The surface that this minibinder covers on its target, an antibiotic biosynthesis monooxygenase from Flavobacterium, is mostly helical, with a few strand and loop residues alongside. It mixes aromatic and aliphatic side chains with charged and polar ones.

Target sequence: MKHLLIIHEVEDYKAWKKIFDNASTIRKEAGEISFQIFKYENEPNKIVHFSLWNDIENAKQFFNSPKLVQIRADAGVKSPDFIYLDLLESGIL

Starting binder sequence: SMFSRIAERFVRESERAAENFDEKDRRRVKRIVREIRRLLKELEKAGEKEKRKIRRRIRKLLWELIEIINVYDPELAFMLAFLLS

Modelled complex:
Amino acid sequence: MKHLLIIHEVEDYKAWKKIFDNASTIRKEAGEISFQIFKYENEPNKIVHFSLWNDIENAKQFFNSPKLVQIRADAGVKSPDFIYLDLLESGIL
Amino acid sequence: SMFSRIAERFVRESERAAENFDEKDRRRVKRIVREIRRLLKELEKAGEKEKRKIRRRIRKLLWELIEIINVYDPELAFMLAFLLS
């Protein structure tokens, strides 16, 4: 199991959140187990999606769908930063 | 002209997706696409102040396309939302 961190800028959070919530079933089917949504304290349009996935390859396949990869390539747009993390420790104090 | 290339590609993906939509929504997509193409032509001729206004109008229309697509293809809508982010 791996954590995925995605940081991106979202001009219209309400519009984005509606699409994000509607995608919960397809994300679950692809392997997303849980998620947290944050914003930067002083940059309200900078959104953080921190998620736990059953398998990192499933996450990579989901975010590298052939349709989206082709759209980004044709437009010359780089992907958002996808940061794949290994959990070393978790705790409650 | 990164913005124009993104908008043009977005429009093409929306048109392809709309082939399988109900007639009412297919017509909505066609109207929105026509307006985006008109605005992209105006963007080429505009001064810098007008360009910002035109880009904002195009972004609004792109979000309207995403909302329609979301009814039929939530995965595509989710991926297109990343493109606009």

All structures and binding outcomes here were computed, and none was measured. Each variant was made from the parent, the best design up to that point, and compared with it. Mutations always refer to the binder, which began without a reliably predicted pose.

## Variant 1: M2R

M2R left the ranking about where it was. Neither methionine nor arginine at this spot in binder helix 1 gave a dependable pose, so there were no contacts to compare.

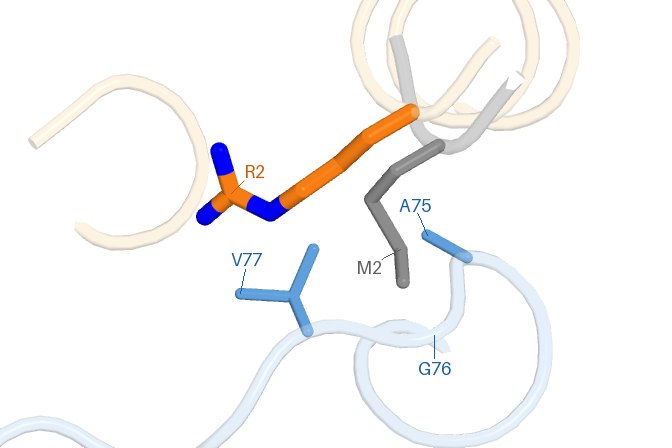
M2R beside target Ala75, Gly76 and Val77, with the old side chain gray, the new one orange and the target's residues blue. Only one of the repeated predictions is pictured each time, with dashes for its possible hydrogen bonds; some don't hold up in repeat predictions, and the text doesn't count them.

## Variant 2: I6V, S85R

Together, I6V and S85R made no real difference in silico. Shortening a helix 1 side chain and adding charge at the binder's C-terminus left its placement unresolved.

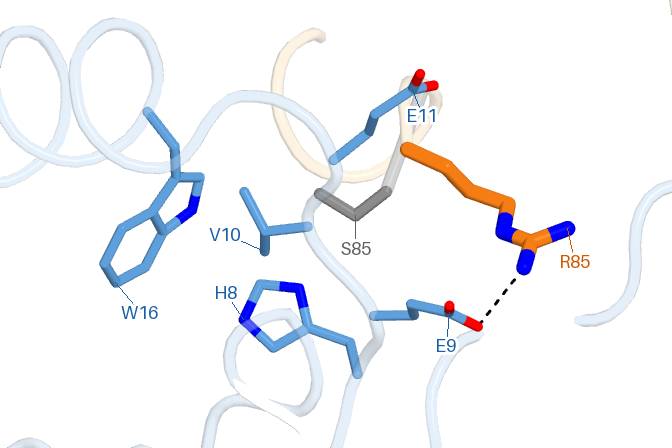
S85R with target His8, Glu9, Glu11 and Trp16.

## Variant 3: A81S

With A81S, predicted binding stayed level. The serine, in binder helix 4, only grazed target Trp16 and Ile19, and the starting design remained the parent.

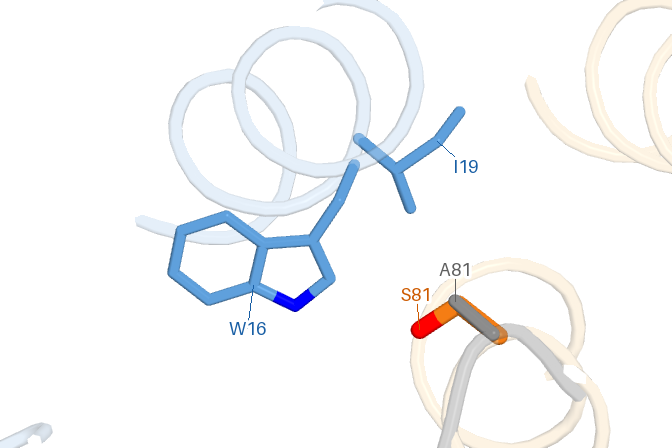
A81S with target Trp16 and Ile19.

## Variant 4: R59K, I66T, E75S, L76F

The combination of R59K, I66T, E75S and L76F ranked alongside the parent. In binder helix 3, Lys59 formed a salt bridge with target Glu11, and Thr66 met target Ile19. In helix 4, Phe76 lay against target Lys67, while Ser75 brushed target Ile26 and Phe62. These contacts brought no gain, and the mutations were dropped.

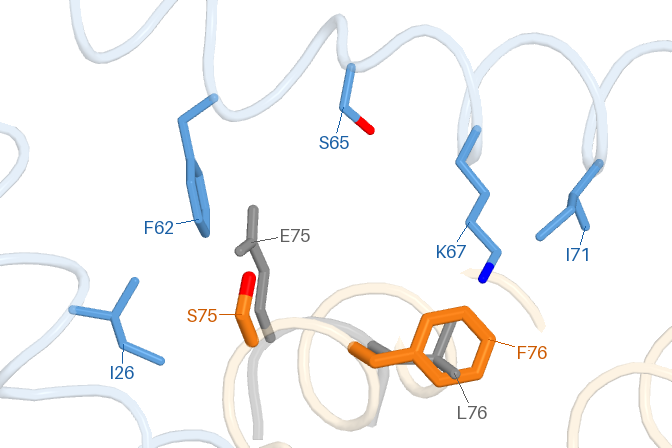
E75S and L76F with target Ile26, Phe62 and Lys67.

## Variant 5: F78Y

F78Y outperformed the parent in silico and was carried forward. Where the phenylalanine had no settled position, the tyrosine on binder helix 4 nestled among target Ile19, Phe20, Ala23, Arg27, Phe62 and Phe63. Tyrosine plausibly suits this pocket because it offers a ring to the nonpolar walls and a polar tip compatible with the arginine, although no hydrogen bond was identified.

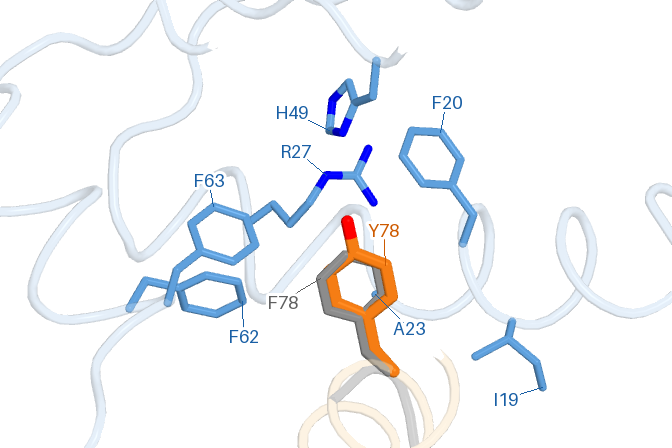
F78Y among target Ile19, Phe20, Ala23, Arg27, Phe62 and Phe63.

## Variant 6: L76T

L76T left the modelled interaction essentially unchanged. Binder Leu76 had no consistent partner, whereas the threonine hydrogen-bonded to target Lys67, which binder Glu13 now also touched. An exposed hydrogen bond competes with water, which may explain the lack of benefit.

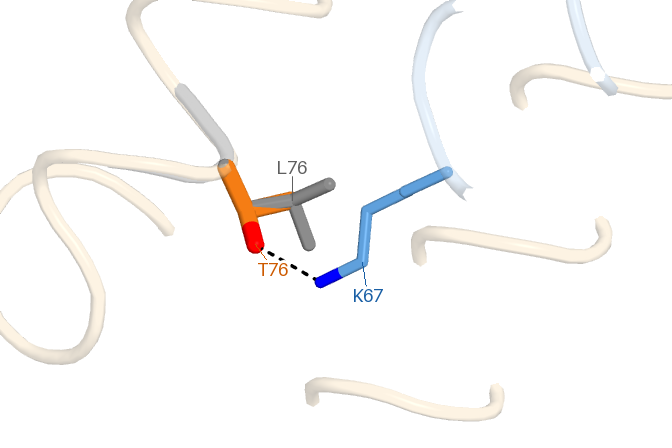
L76T with target Lys67.

## Variant 7: A77F, S85N

A77F with S85N ranked far lower, and the pose became uncertain. Binder Ala77 had just reached target Ile19, and binder Ser85 had hydrogen-bonded to target His8. A bulky ring may not fit at position 77, but disturbing the serine's bond could also have mattered.

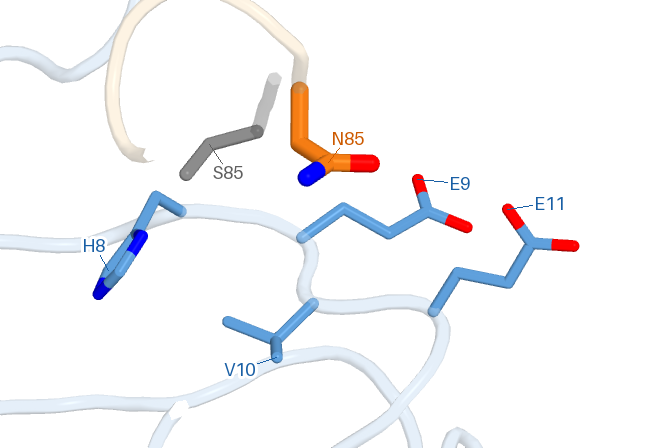
S85N, laid onto the parent's pose, with target His8, Glu9 and Glu11.

## Variant 8: F3M, L83G

The variant carrying F3M and L83G was a much better predicted binder and became the parent. Binder position 3 had no lasting target contact before or after. Binder Leu83 had pressed against target Ile71, whereas glycine only skimmed Ile71 and Ala75.

Helix 1 also changed partners: binder Arg5 and Ile6 gained target Asp74, and Arg9 gained target Gln70, while some of their helix's contacts with target Ile71, Ala75 and Val77 disappeared. Removing the leucine may have let the binder settle differently, though neither mutation was tested alone.

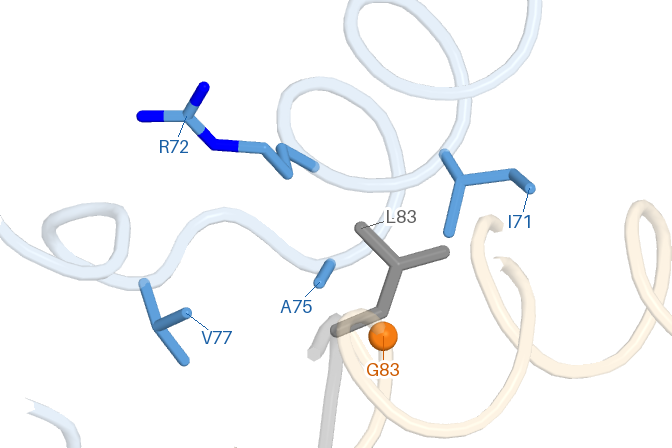
L83G with target Ile71, Arg72, Ala75 and Val77.

## Variant 9: I6T, P74S, Y78M, L80P

Combining I6T, P74S, Y78M and L80P greatly weakened the modelled interaction, and no trustworthy pose remained. In the parent, Ile6 had touched target Asp74 and Ala75, Pro74 had grazed target Asn22 and Ile26, and Leu80 had covered target Ile71. Losing the Tyr78 ring and putting proline inside helix 4 are both plausible causes.

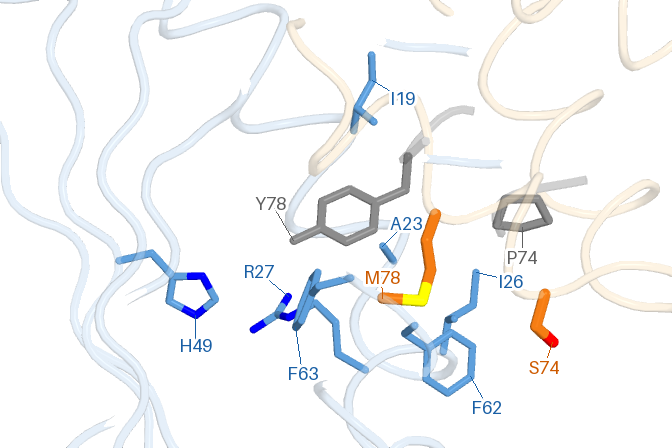
Y78M and P74S with target Ile19, Ala23, Ile26, Arg27 and Phe62.

## Variant 10: L84H

On its own, L84H underperformed by a wide margin in silico, leaving the binder without a clear placement. Binder Leu84 had made only glancing contact with target Glu9, so the contacts do not explain this. The leucine might instead support the binder's own fold.

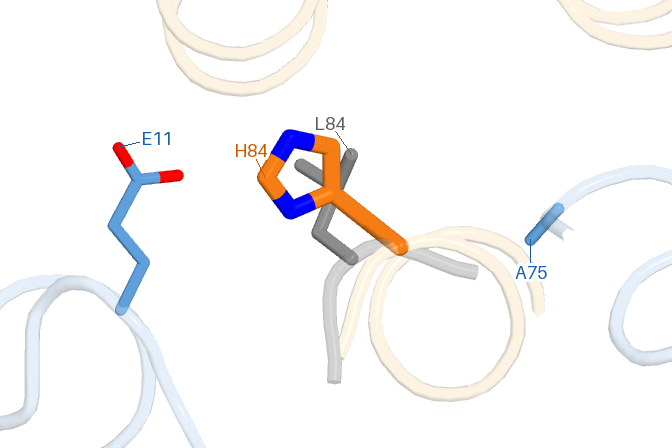
L84H with target Glu11 and Ala75.

## Variant 11: N70L, Y78K

N70L plus Y78K was expected to be a much weaker binder, and its pose was unresolved. Binder Asn70 had touched target Ile19 and hydrogen-bonded to target Asn22. Lysine at position 78 would bring positive charge into a largely nonpolar pocket beside target Arg27, a likely but unisolated cost.

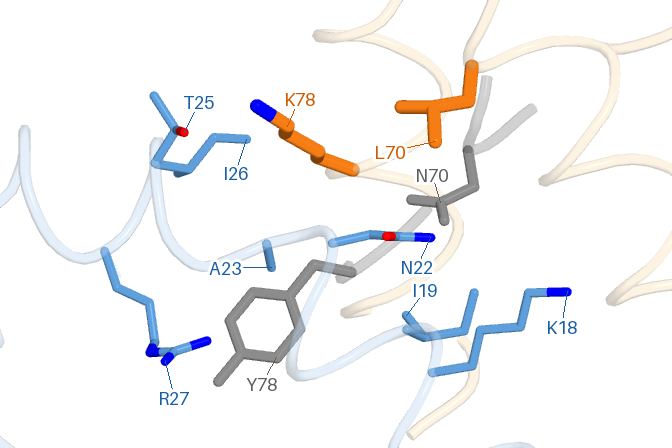
Y78K and N70L with target Ile19, Asn22, Ala23 and Arg27.

## Variant 12: R9T, W63V, P74S, L76E

With R9T, W63V, P74S and L76E, the design ranked far below the parent. Binder Thr9 hydrogen-bonded to the backbone of target Asp74 and Ala75 but lacked the arginine's salt bridge to Asp74. Binder Val63 touched target Glu11, giving up the tryptophan's packing on target Ala15 and Trp16. These losses apparently outweighed new contacts from binder Ser74 to target Asn22 and a salt bridge from binder Glu76 to target Lys67.

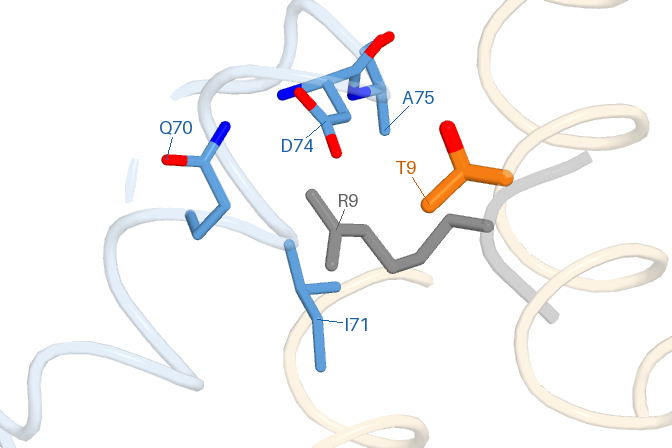
R9T with target Gln70, Ile71, Asp74 and Ala75.

## Variant 13: L76V, M79Y

L76V and M79Y gave a far poorer predicted binder. Binder position 76 still barely reached target Lys67. Binder Tyr79 kept the methionine's contacts with target Lys67 and Leu68 but lost target Phe62, as did binder Glu75. Poorer coverage of that ring may have contributed.

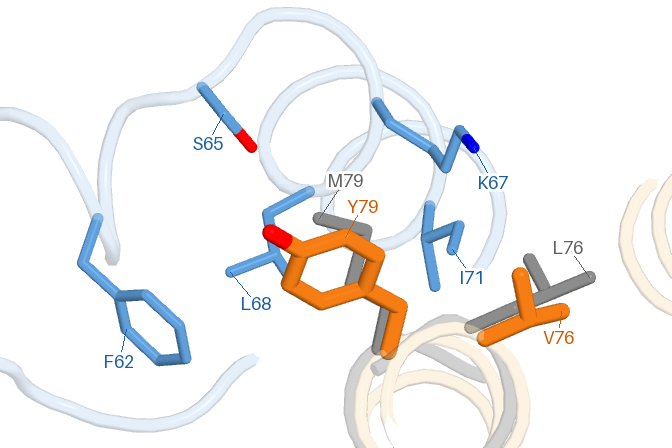
M79Y and L76V with target Phe62, Lys67 and Leu68.

## Variant 14: E13D, W63F, Y78I, G83M

Under E13D, W63F, Y78I and G83M, the modelled interaction got much weaker and the pose could no longer be assigned. The mutations shortened binder Glu13, which had formed a salt bridge with target Lys67, shrank two contacting aromatics, and restored bulk at position 83. Their separate costs are unknown.

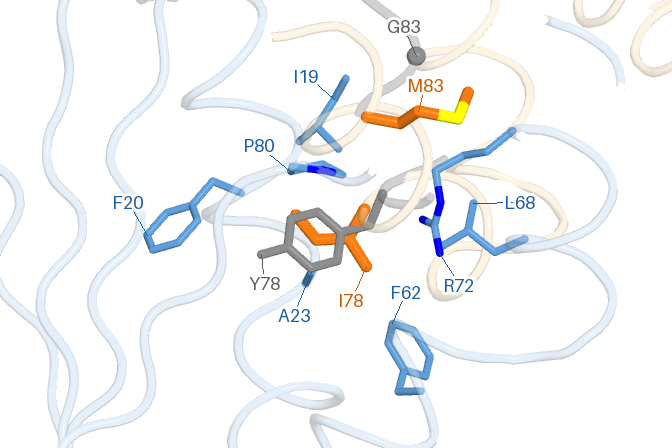
Y78I and G83M with target Ile19, Phe20, Phe62, Leu68 and Arg72.

## Variant 15: E13W, N70Y

E13W paired with N70Y fell far in the ranking. Binder Trp13 traded the salt bridge to target Lys67 for packing on target Ile71, Asp74 and Ala75. Binder Tyr70 kept a hydrogen bond to the backbone of target Asn22 but left Ile19. The pose shifted and binder Ile6 lost target Asp74 and Ala75, suggesting that the larger rings were accommodated at the expense of existing contacts.

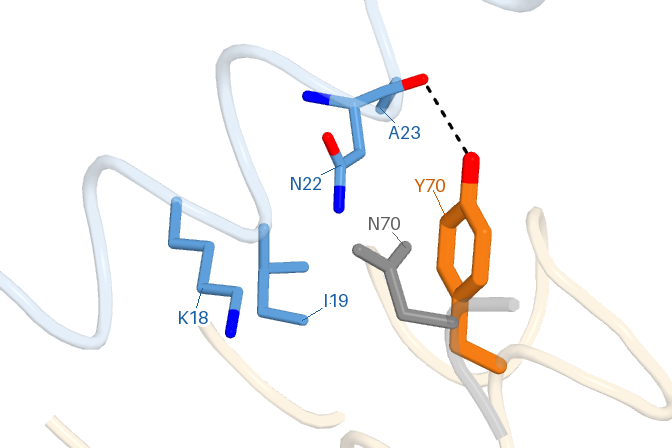
N70Y with target Lys18, Ile19, Asn22 and Ala23.

## Variant 16: M2R, I66L, N70V, M79W

Together, M2R, I66L, N70V and M79W outperformed the parent in silico, and all were kept. Binder Trp79 retained target Phe62, Lys67 and Leu68 and added Phe63 and Ser65. Its broad ring may span this patch in a way tyrosine did not.

Binder Arg2 added target Ala75 to its contact with Gly76, and Leu66 stayed on target Ile19. Binder Val70 packed against target Ile19 and Asn22 without the asparagine's hydrogen bonds, so those were apparently dispensable here. No single mutation can be credited.

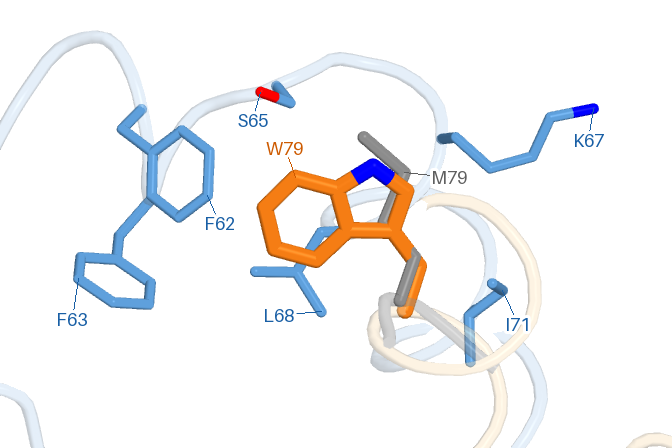
M79W with target Phe62, Phe63, Ser65, Lys67 and Leu68.

## Variant 17: E13D, E67L, V70L, F82M

The set E13D, E67L, V70L and F82M was expected to bind much more weakly. Binder Asp13, shorter than glutamate, lost the salt bridge to target Lys67. Binder Met82 kept target His8, Phe63, Leu68 and Phe82 but lost Pro80. The binder's new leucines both packed against target Lys18, which apparently did not compensate.

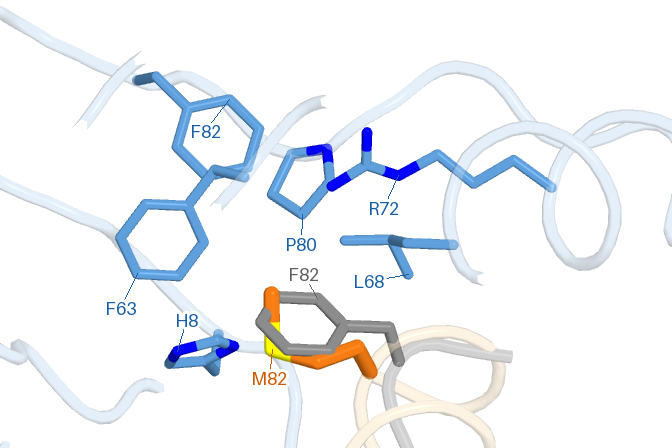
F82M with target His8, Phe63, Leu68, Pro80 and Phe82.

## Variant 18: R16E, E19K

R16E with E19K ranked about even with the parent and was not kept. Replacing binder Arg16 removed a positive charge near target Lys67, but neither new residue found a steady partner. Binder Arg9 also lost its hydrogen bond to target Gln70, possibly offsetting any relief.

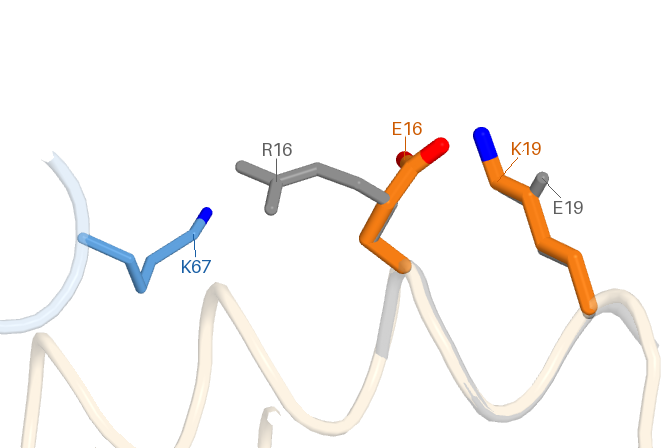
R16E and E19K with target Lys67.

## What the target wants from a binder

Variant 16 was the best design overall, with a confidently predicted interface and a ranking far above the start. It carried F78Y, then F3M and L83G, then M2R, I66L, N70V and M79W.

Final binder sequence: SRMSRIAERFVRESERAAENFDEKDRRRVKRIVREIRRLLKELEKAGEKEKRKIRRRIRKLLWELLEIIVVYDPELAYWLAFGLS

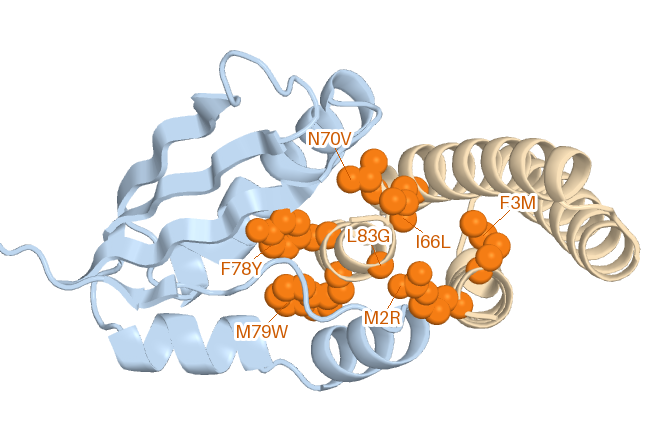
The final complex, with the target pale blue, the binder pale orange and side chains that differ from the start as orange spheres.

The predictions favor an aromatic center on binder helix 4: Tyr78 in the pocket formed by target Ile19, Ala23, Arg27, Phe62 and Phe63, Trp79 across target Phe62 and Leu68, and Phe82 reaching from target His8 to Pro80. Only the tyrosine's benefit was isolated. Around this center, they favor binder Trp63 on target Ala15 and Trp16, aliphatic residues at binder positions 66 and 70 on target Ile19, and binder Leu80 on target Ile71.

At the rim, the favored design used long charged side chains, pairing binder Arg9 and Arg12 with target Asp74, Glu13 with target Lys67, and Arg59 with target Glu11. Small residues at binder positions 77 and 83 accompanied the best predictions.

The predictions argue against histidine in place of binder Leu84. Less certainly, because the mutations came in groups, they disfavor nonaromatic residues at binder position 78, tyrosine at 79, proline at 80, and shortening Arg9, Glu13 or Trp63. New polar contacts from binder position 76 to target Lys67 never came with a predicted gain.